Researcher: The target is a bacterial PilZ domain-containing protein, with this sequence: MLAPNHAARAMNAERLSSSERTSRQAERSYVQIGVRVRRPGETWFNSRVMDLSLTGFRLQSFMKLTVGGDLWVMLPGFEGRRARVLWTRAHESGCAFERPLHPAILDHLVRLHGKRSA

The starting nanobody is: EVQLVESGGGLVQPGGSLRLSCAASGRTSSIFLMAWYRQAPGKGRELVAGIQSEGGTFFADSVKGRFTISRDNAKNTLYLQMNSLRPEDTAVYYCAAILPRDEFFAGGNPSDYDYWGQGTLVTVSS

Modeller: Every structure and binding effect discussed here is a computational prediction, not a measurement.

Researcher: Numbering sequentially along each chain, the first design changes E to F at position 103 in the binder's CDR3. The glutamate rests against target Y30. What is the predicted effect on binding?

Modeller: None. Phenylalanine also lies against Y30, so an aromatic ring seems to add little to that contact. The starting design remains the template.

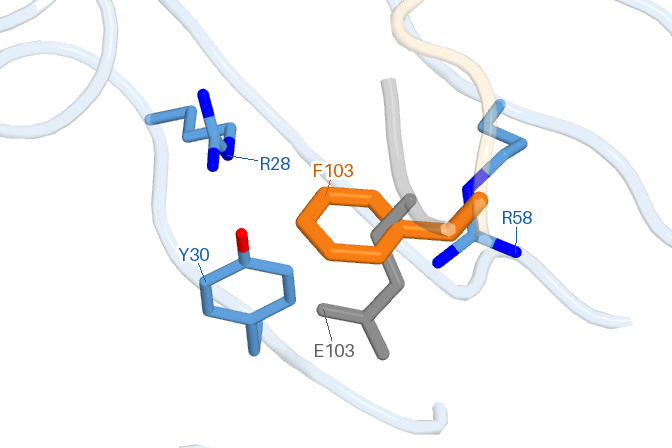
E to F at binder position 103 near target R28, Y30 and R58, with the old binder laid onto the new pose, the old side chain gray, the new one orange and target residues blue. These views use one predicted model apiece and draw its polar contacts as dashes; the text goes by what most predictions agree on, which may be fewer bonds.

Researcher: Binder F105, in CDR3, touches target R28, D51, L52 and S53, and its backbone hydrogen-bonds to W87. Is predicted binding better with F to L at position 105?

Modeller: No, about the same, so the template stays. Leucine keeps the R28 contact and the backbone bond but gives up the rest, and binder F32 loses touch with target R89. The backbone bond may matter more here than the ring's reach.

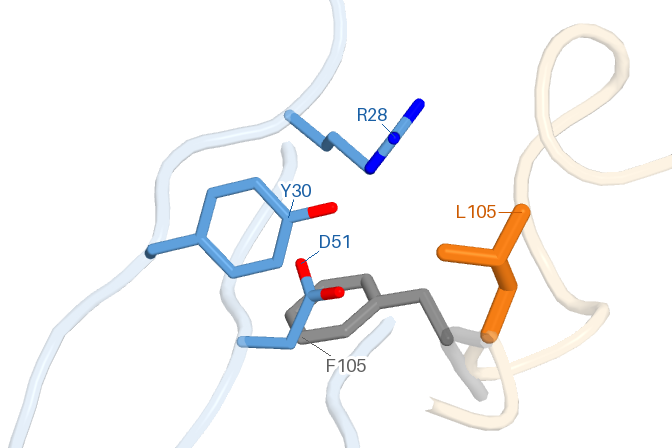
F to L at binder position 105 near target R28, Y30 and D51, with the old binder laid onto the new pose.

Researcher: Take F to Y at position 59 in CDR2 with G to M at position 107 in CDR3. The F59 backbone hydrogen-bonds to target R84, and G107 grazes target L86 and W87. Keep, cut, or indifferent?

Modeller: Cut; predicted binding worsens greatly, and no reliable pose emerges. Methionine may not fit where glycine sits close to the target, but this pair alone cannot show which substitution is responsible.

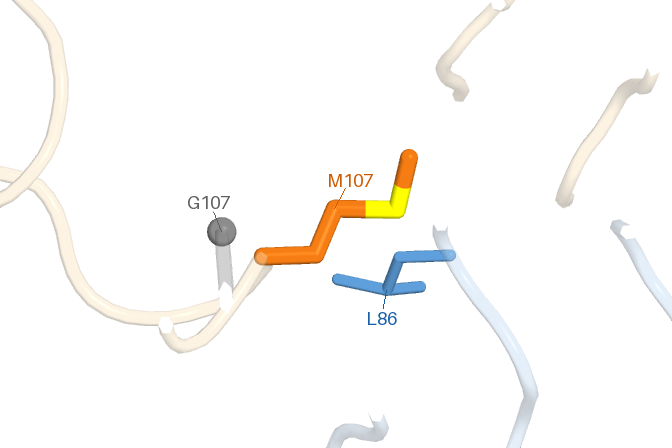
G to M at binder position 107 beside target L86, with the variant laid onto the template's pose.

Researcher: This design pairs F to G at position 104 with G to S at position 107. Binder F104 lies against target W87 and R89, while G107 brushes L86 and W87. Is modelled affinity better than the template's?

Modeller: No, about equal, and neither is carried forward. The G104 backbone bonds to target R28, and S107 skims the surface around target L86, W87, G94 and C95. Binder F105 trades R28 for W87, A106 leaves target G56, and binder R101 nears the like-charged R28. Gains and losses may cancel.

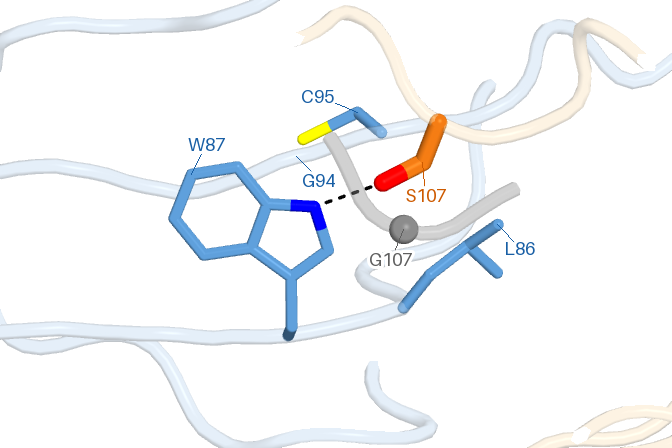
G to S at binder position 107, with target L86, W87, G94 and C95.

Researcher: Binder F58, in CDR2, sits against L86 on a target strand. Is F to L at position 58 bad news for predicted binding?

Modeller: Yes, very bad news, so F58 stays. The design has no dependable bound pose. Leucine is still hydrophobic, which suggests that this patch needs the size or flat face of the ring.

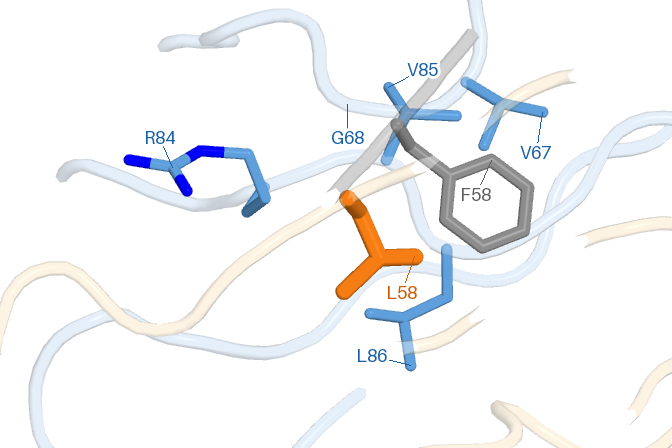
F to L at binder position 58, with target V67, G68, R84, V85 and L86.

Researcher: Binder Q52, also in CDR2, leans on target W87 and hydrogen-bonds to the backbone of T88. Suppose it changes from Q to G at position 52. Is a poorer binder expected?

Modeller: Yes, a poorer one, and the template keeps Q52. Glycine makes no lasting contact with the target. The likely cost is a side chain that both covers the tryptophan and satisfies a polar backbone group on the strand.

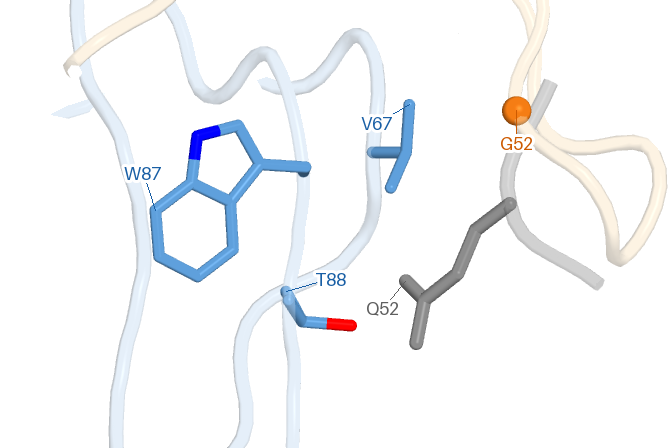
Q to G at binder position 52, with target V67, W87 and T88.

Researcher: Now E to L at position 103 comes with A to H at position 106. Binder E103 touches target Y30; A106 meets target G56, F57 and G94, with a backbone bond to W87. Describe the predicted binding consequence.

Modeller: Improvement. This becomes the template. L103 settles against target W87 and R89. H106 retains the G56, F57 and W87 interactions and adds hydrogen bonds to target S53 and the G56 backbone. Nearby, binder F104 leaves W87 and bonds through its backbone to target R28, while F105 moves from R28 to W87. Histidine plausibly suits a site offering both packing and polar partners, though the gain belongs to the pair.

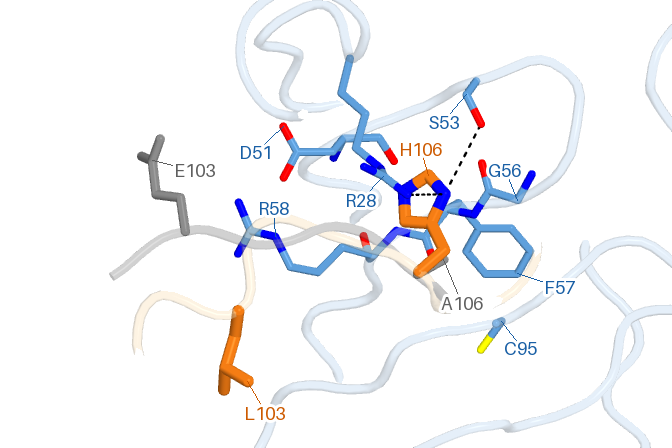
A to H at binder position 106 and E to L at position 103, near target R28, S53, G56, F57 and R58, with the old binder laid onto the new pose.

Researcher: Binder H106 now bonds to target S53 and G56 and rests on F57. Does the binder do better in the predictions with H to L at position 106?

Modeller: No, worse, so H106 stays. Leucine preserves only the backbone bond to target W87. Its side chain cannot hydrogen-bond, and it loses the packing too, so hydrophobic bulk alone appears insufficient.

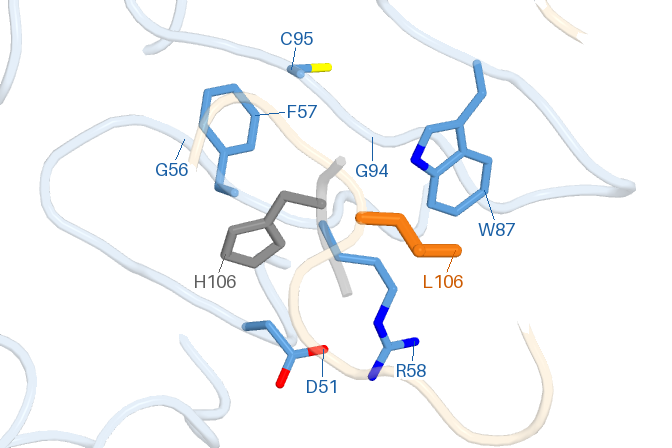
H to L at binder position 106, with target G56, F57, W87 and their neighbours.

Researcher: Consider L to I at position 103 with G to W at position 108. Binder L103 contacts target W87 and R89, and G108 only grazes target T55, L86 and A96. What is the call: keep, cut, or indifferent?

Modeller: Cut; computed binding worsens sharply. W108 presses against T55, L86 and A96, but the pose shifts. I103 turns to target Y30, and binder F104 returns to W87 and R89, losing its bond to R28. Tryptophan may be levering the loop out of place, although the branching of isoleucine could also contribute.

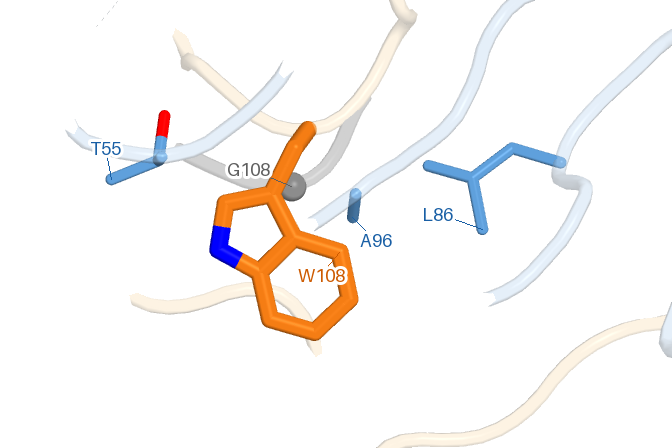
G to W at binder position 108, with target T55, L86 and A96.

Researcher: Another design combines G to I at position 56 in CDR2 with D to Q at position 102 in CDR3. The binder's G56 lightly touches target V67, and D102 has no stable contact. Does predicted affinity beat the template's?

Modeller: No, it is far poorer, and both are dropped. Without a trustworthy pose, contacts cannot explain it. Isoleucine might crowd V67 or resist a backbone turn that glycine allows, but a role for D102 in shaping CDR3 is also possible.

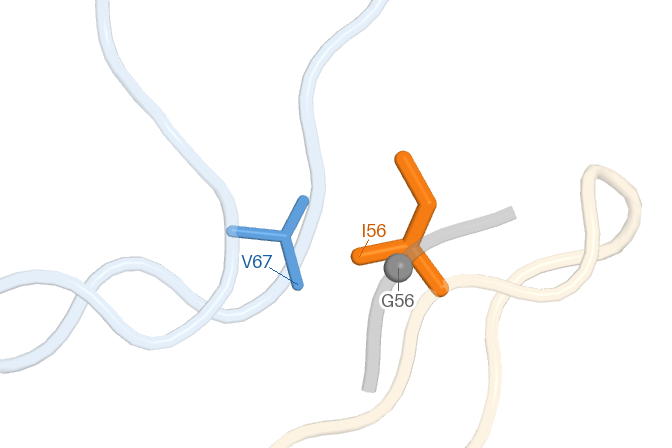
G to I at binder position 56, beside target V67.

Researcher: What about F to V at position 32 with G to L at position 56? Binder F32, in CDR1, lies against target W87 and R89, and binder G56 brushes V67. Is that bad news for modelled binding?

Modeller: Yes, very bad news; the template is unchanged. No convincing pose appears. Valine probably covers less of W87 than phenylalanine does. Both designs with a bulky residue at binder position 56 fare badly, which hints at a need for glycine, though neither isolates it.

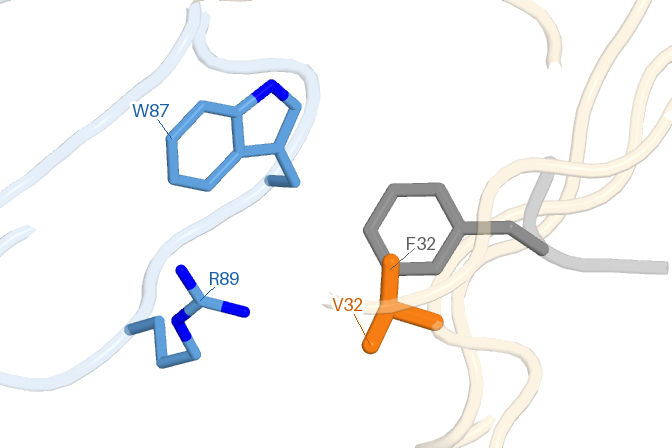
F to V at binder position 32, with target W87 and R89.

Researcher: Suppose the substitution is H to E at position 106, replacing the histidine that engages target S53, G56, F57 and W87. Is the predicted binder poorer?

Modeller: Yes, poorer, so histidine remains. Glutamate forms a salt bridge with target R28, hydrogen-bonds to S53 and T55, touches G56, G94 and C95, and keeps the backbone bond to W87. However, the pose moves, the F57 contact goes, and binder D61 loses its salt bridge to target R82. Attractive local contacts may come at the expense of the wider fit.

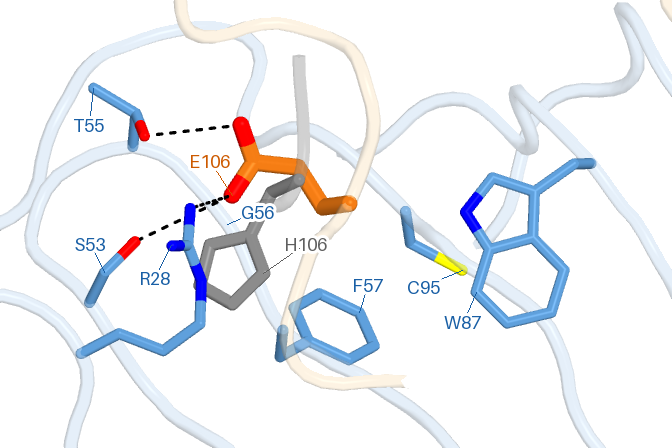
H to E at binder position 106, with target R28, S53, T55, G56, F57, W87 and C95.

Researcher: Here is F to Y at position 59 on its own. Binder F59 bonds to target R84 through its backbone. A verdict on the predicted effect on binding?

Modeller: None. The template keeps F59. Tyrosine makes the same bond, as expected for a backbone contact. This points to methionine at position 107 as the likelier problem in the earlier pair, although the template has changed since then.

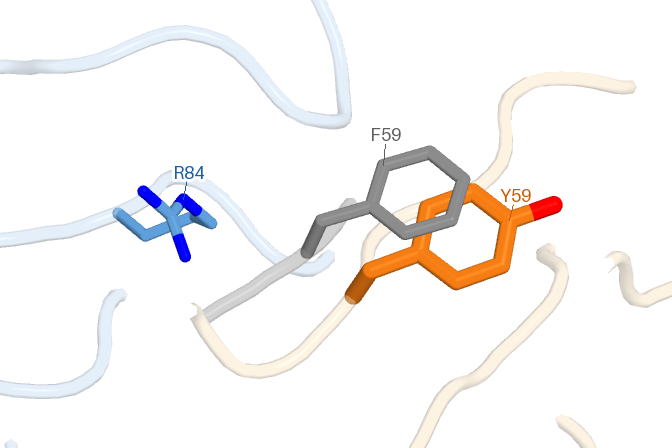
F to Y at binder position 59, beside target R84.

Researcher: In the template, binder F104 rests on target R58 and its backbone bonds to R28. Is binding predicted to be better with F to P at position 104?

Modeller: Yes, better, and this is the new template. Proline keeps those interactions and also meets target Y30 and D51. The backbone of binder G108 gains a bond to target T55, though binder D61 approaches the like-charged target D70. Proline restricts the backbone and may hold CDR3 in a shape that fits.

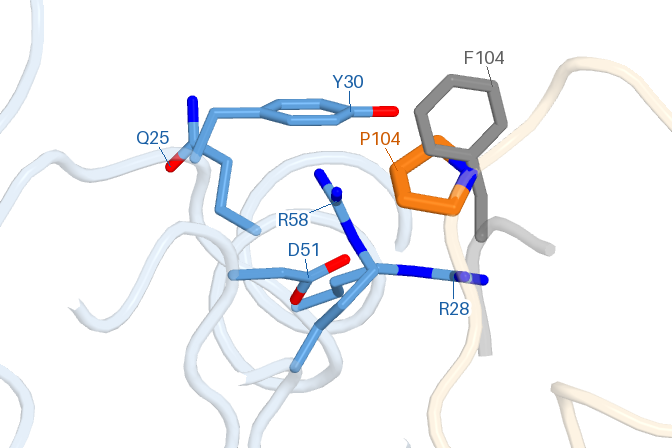
F to P at binder position 104, with target Q25, R28, Y30, D51 and R58.

Researcher: Binder F105 currently lies against target W87. Give me a call on F to P at position 105: keep, cut, or indifferent?

Modeller: Keep; predicted binding improves, and the template takes it on. P105 touches target R28 and bonds through its backbone to W87. Binder D102 and L103 gain backbone bonds to target R89 and R28 respectively, and L103 reaches R58. Binder D61 moves clear of target D70, while P104 loses target Y30 and F58 loses target R84. Adjacent prolines may stiffen the loop with its backbone presented to the target. That fits the earlier leucine result, where the aromatic ring seems dispensable.

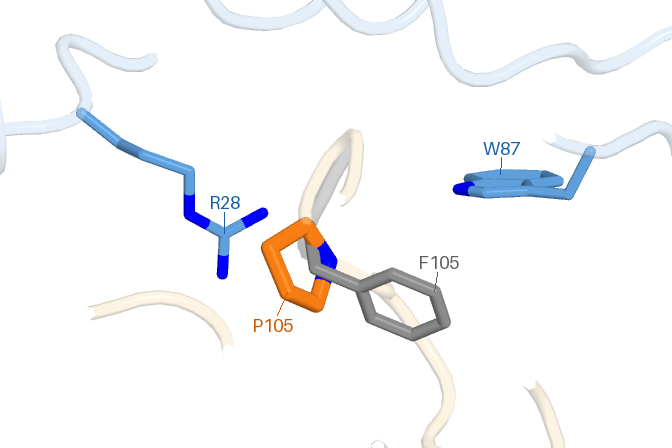
F to P at binder position 105, with target R28 and W87.

Researcher: Take Q to D at position 52 with S to Y at position 111 in CDR3. Binder Q52 contacts target W87 and the T88 backbone, while S111 just reaches A26 on a target helix. Is computed affinity better than the template's?

Modeller: No, far poorer, so neither is kept. There is no reliable pose. Aspartate is shorter than glutamine and lacks its hydrogen-bond donor, so it may lose the same contacts as glycine does. Tyrosine could also crowd the helix, and the two effects cannot be separated.

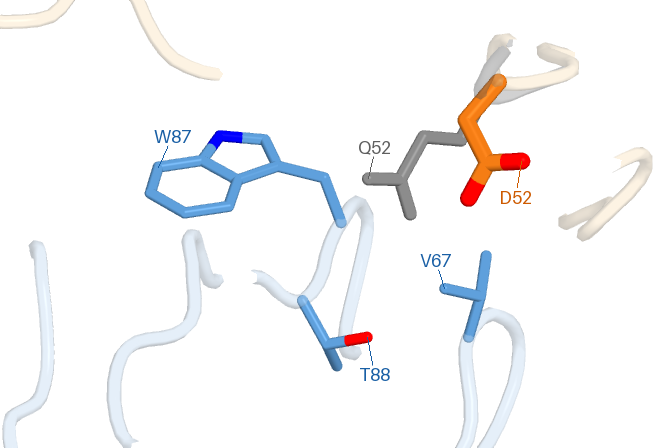
Q to D at binder position 52 near target V67, W87 and T88, with the variant laid onto the template's pose.

Researcher: Which design is best overall?

Modeller: The one carrying L103, P104, P105 and H106, which is predicted to bind far better than the start and has a confidently modelled interface. Its sequence is: EVQLVESGGGLVQPGGSLRLSCAASGRTSSIFLMAWYRQAPGKGRELVAGIQSEGGTFFADSVKGRFTISRDNAKNTLYLQMNSLRPEDTAVYYCAAILPRDLPPHGGNPSDYDYWGQGTLVTVSS

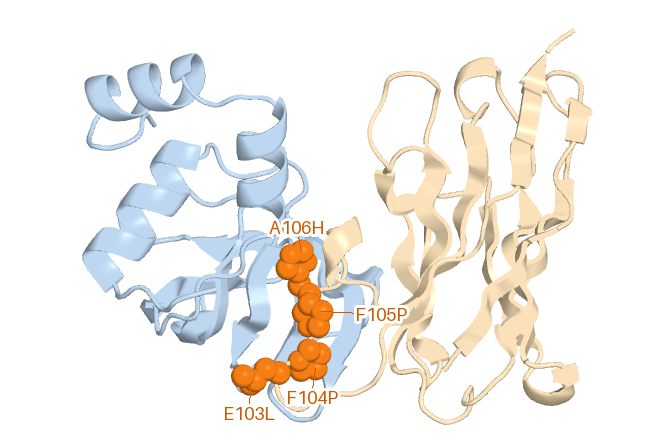
The whole final complex, with the target pale blue, the binder pale orange and the side chains that differ from the start as orange spheres.

Researcher: What does this target want from a binder?

Modeller: The predictions favor hydrophobic cover over the target strand bearing L86 and W87. Binder F32 and L33 meet W87, while L47 and F58 meet L86, and leucine is no substitute for the ring at 58. They also favor glutamine at 52, reaching W87 and the T88 backbone. Framework D61 forms salt bridges with target R82 and R84, though no substitution tests it, and position 59 accepts phenylalanine or tyrosine.

In CDR3, they favor prolines at 104 and 105, in a stretch whose backbone bonds to target R28, W87 and R89. Position 106 does best with histidine, which both packs and hydrogen-bonds around target S53, T55 and G56. Leucine at 103 accompanies it, without separate evidence of benefit.

The predictions argue against leucine or glutamate at 106 and against shortening Q52. More tentatively, since the evidence comes from paired substitutions, they favor keeping bulky side chains away from binder G56, G107, G108 and S111.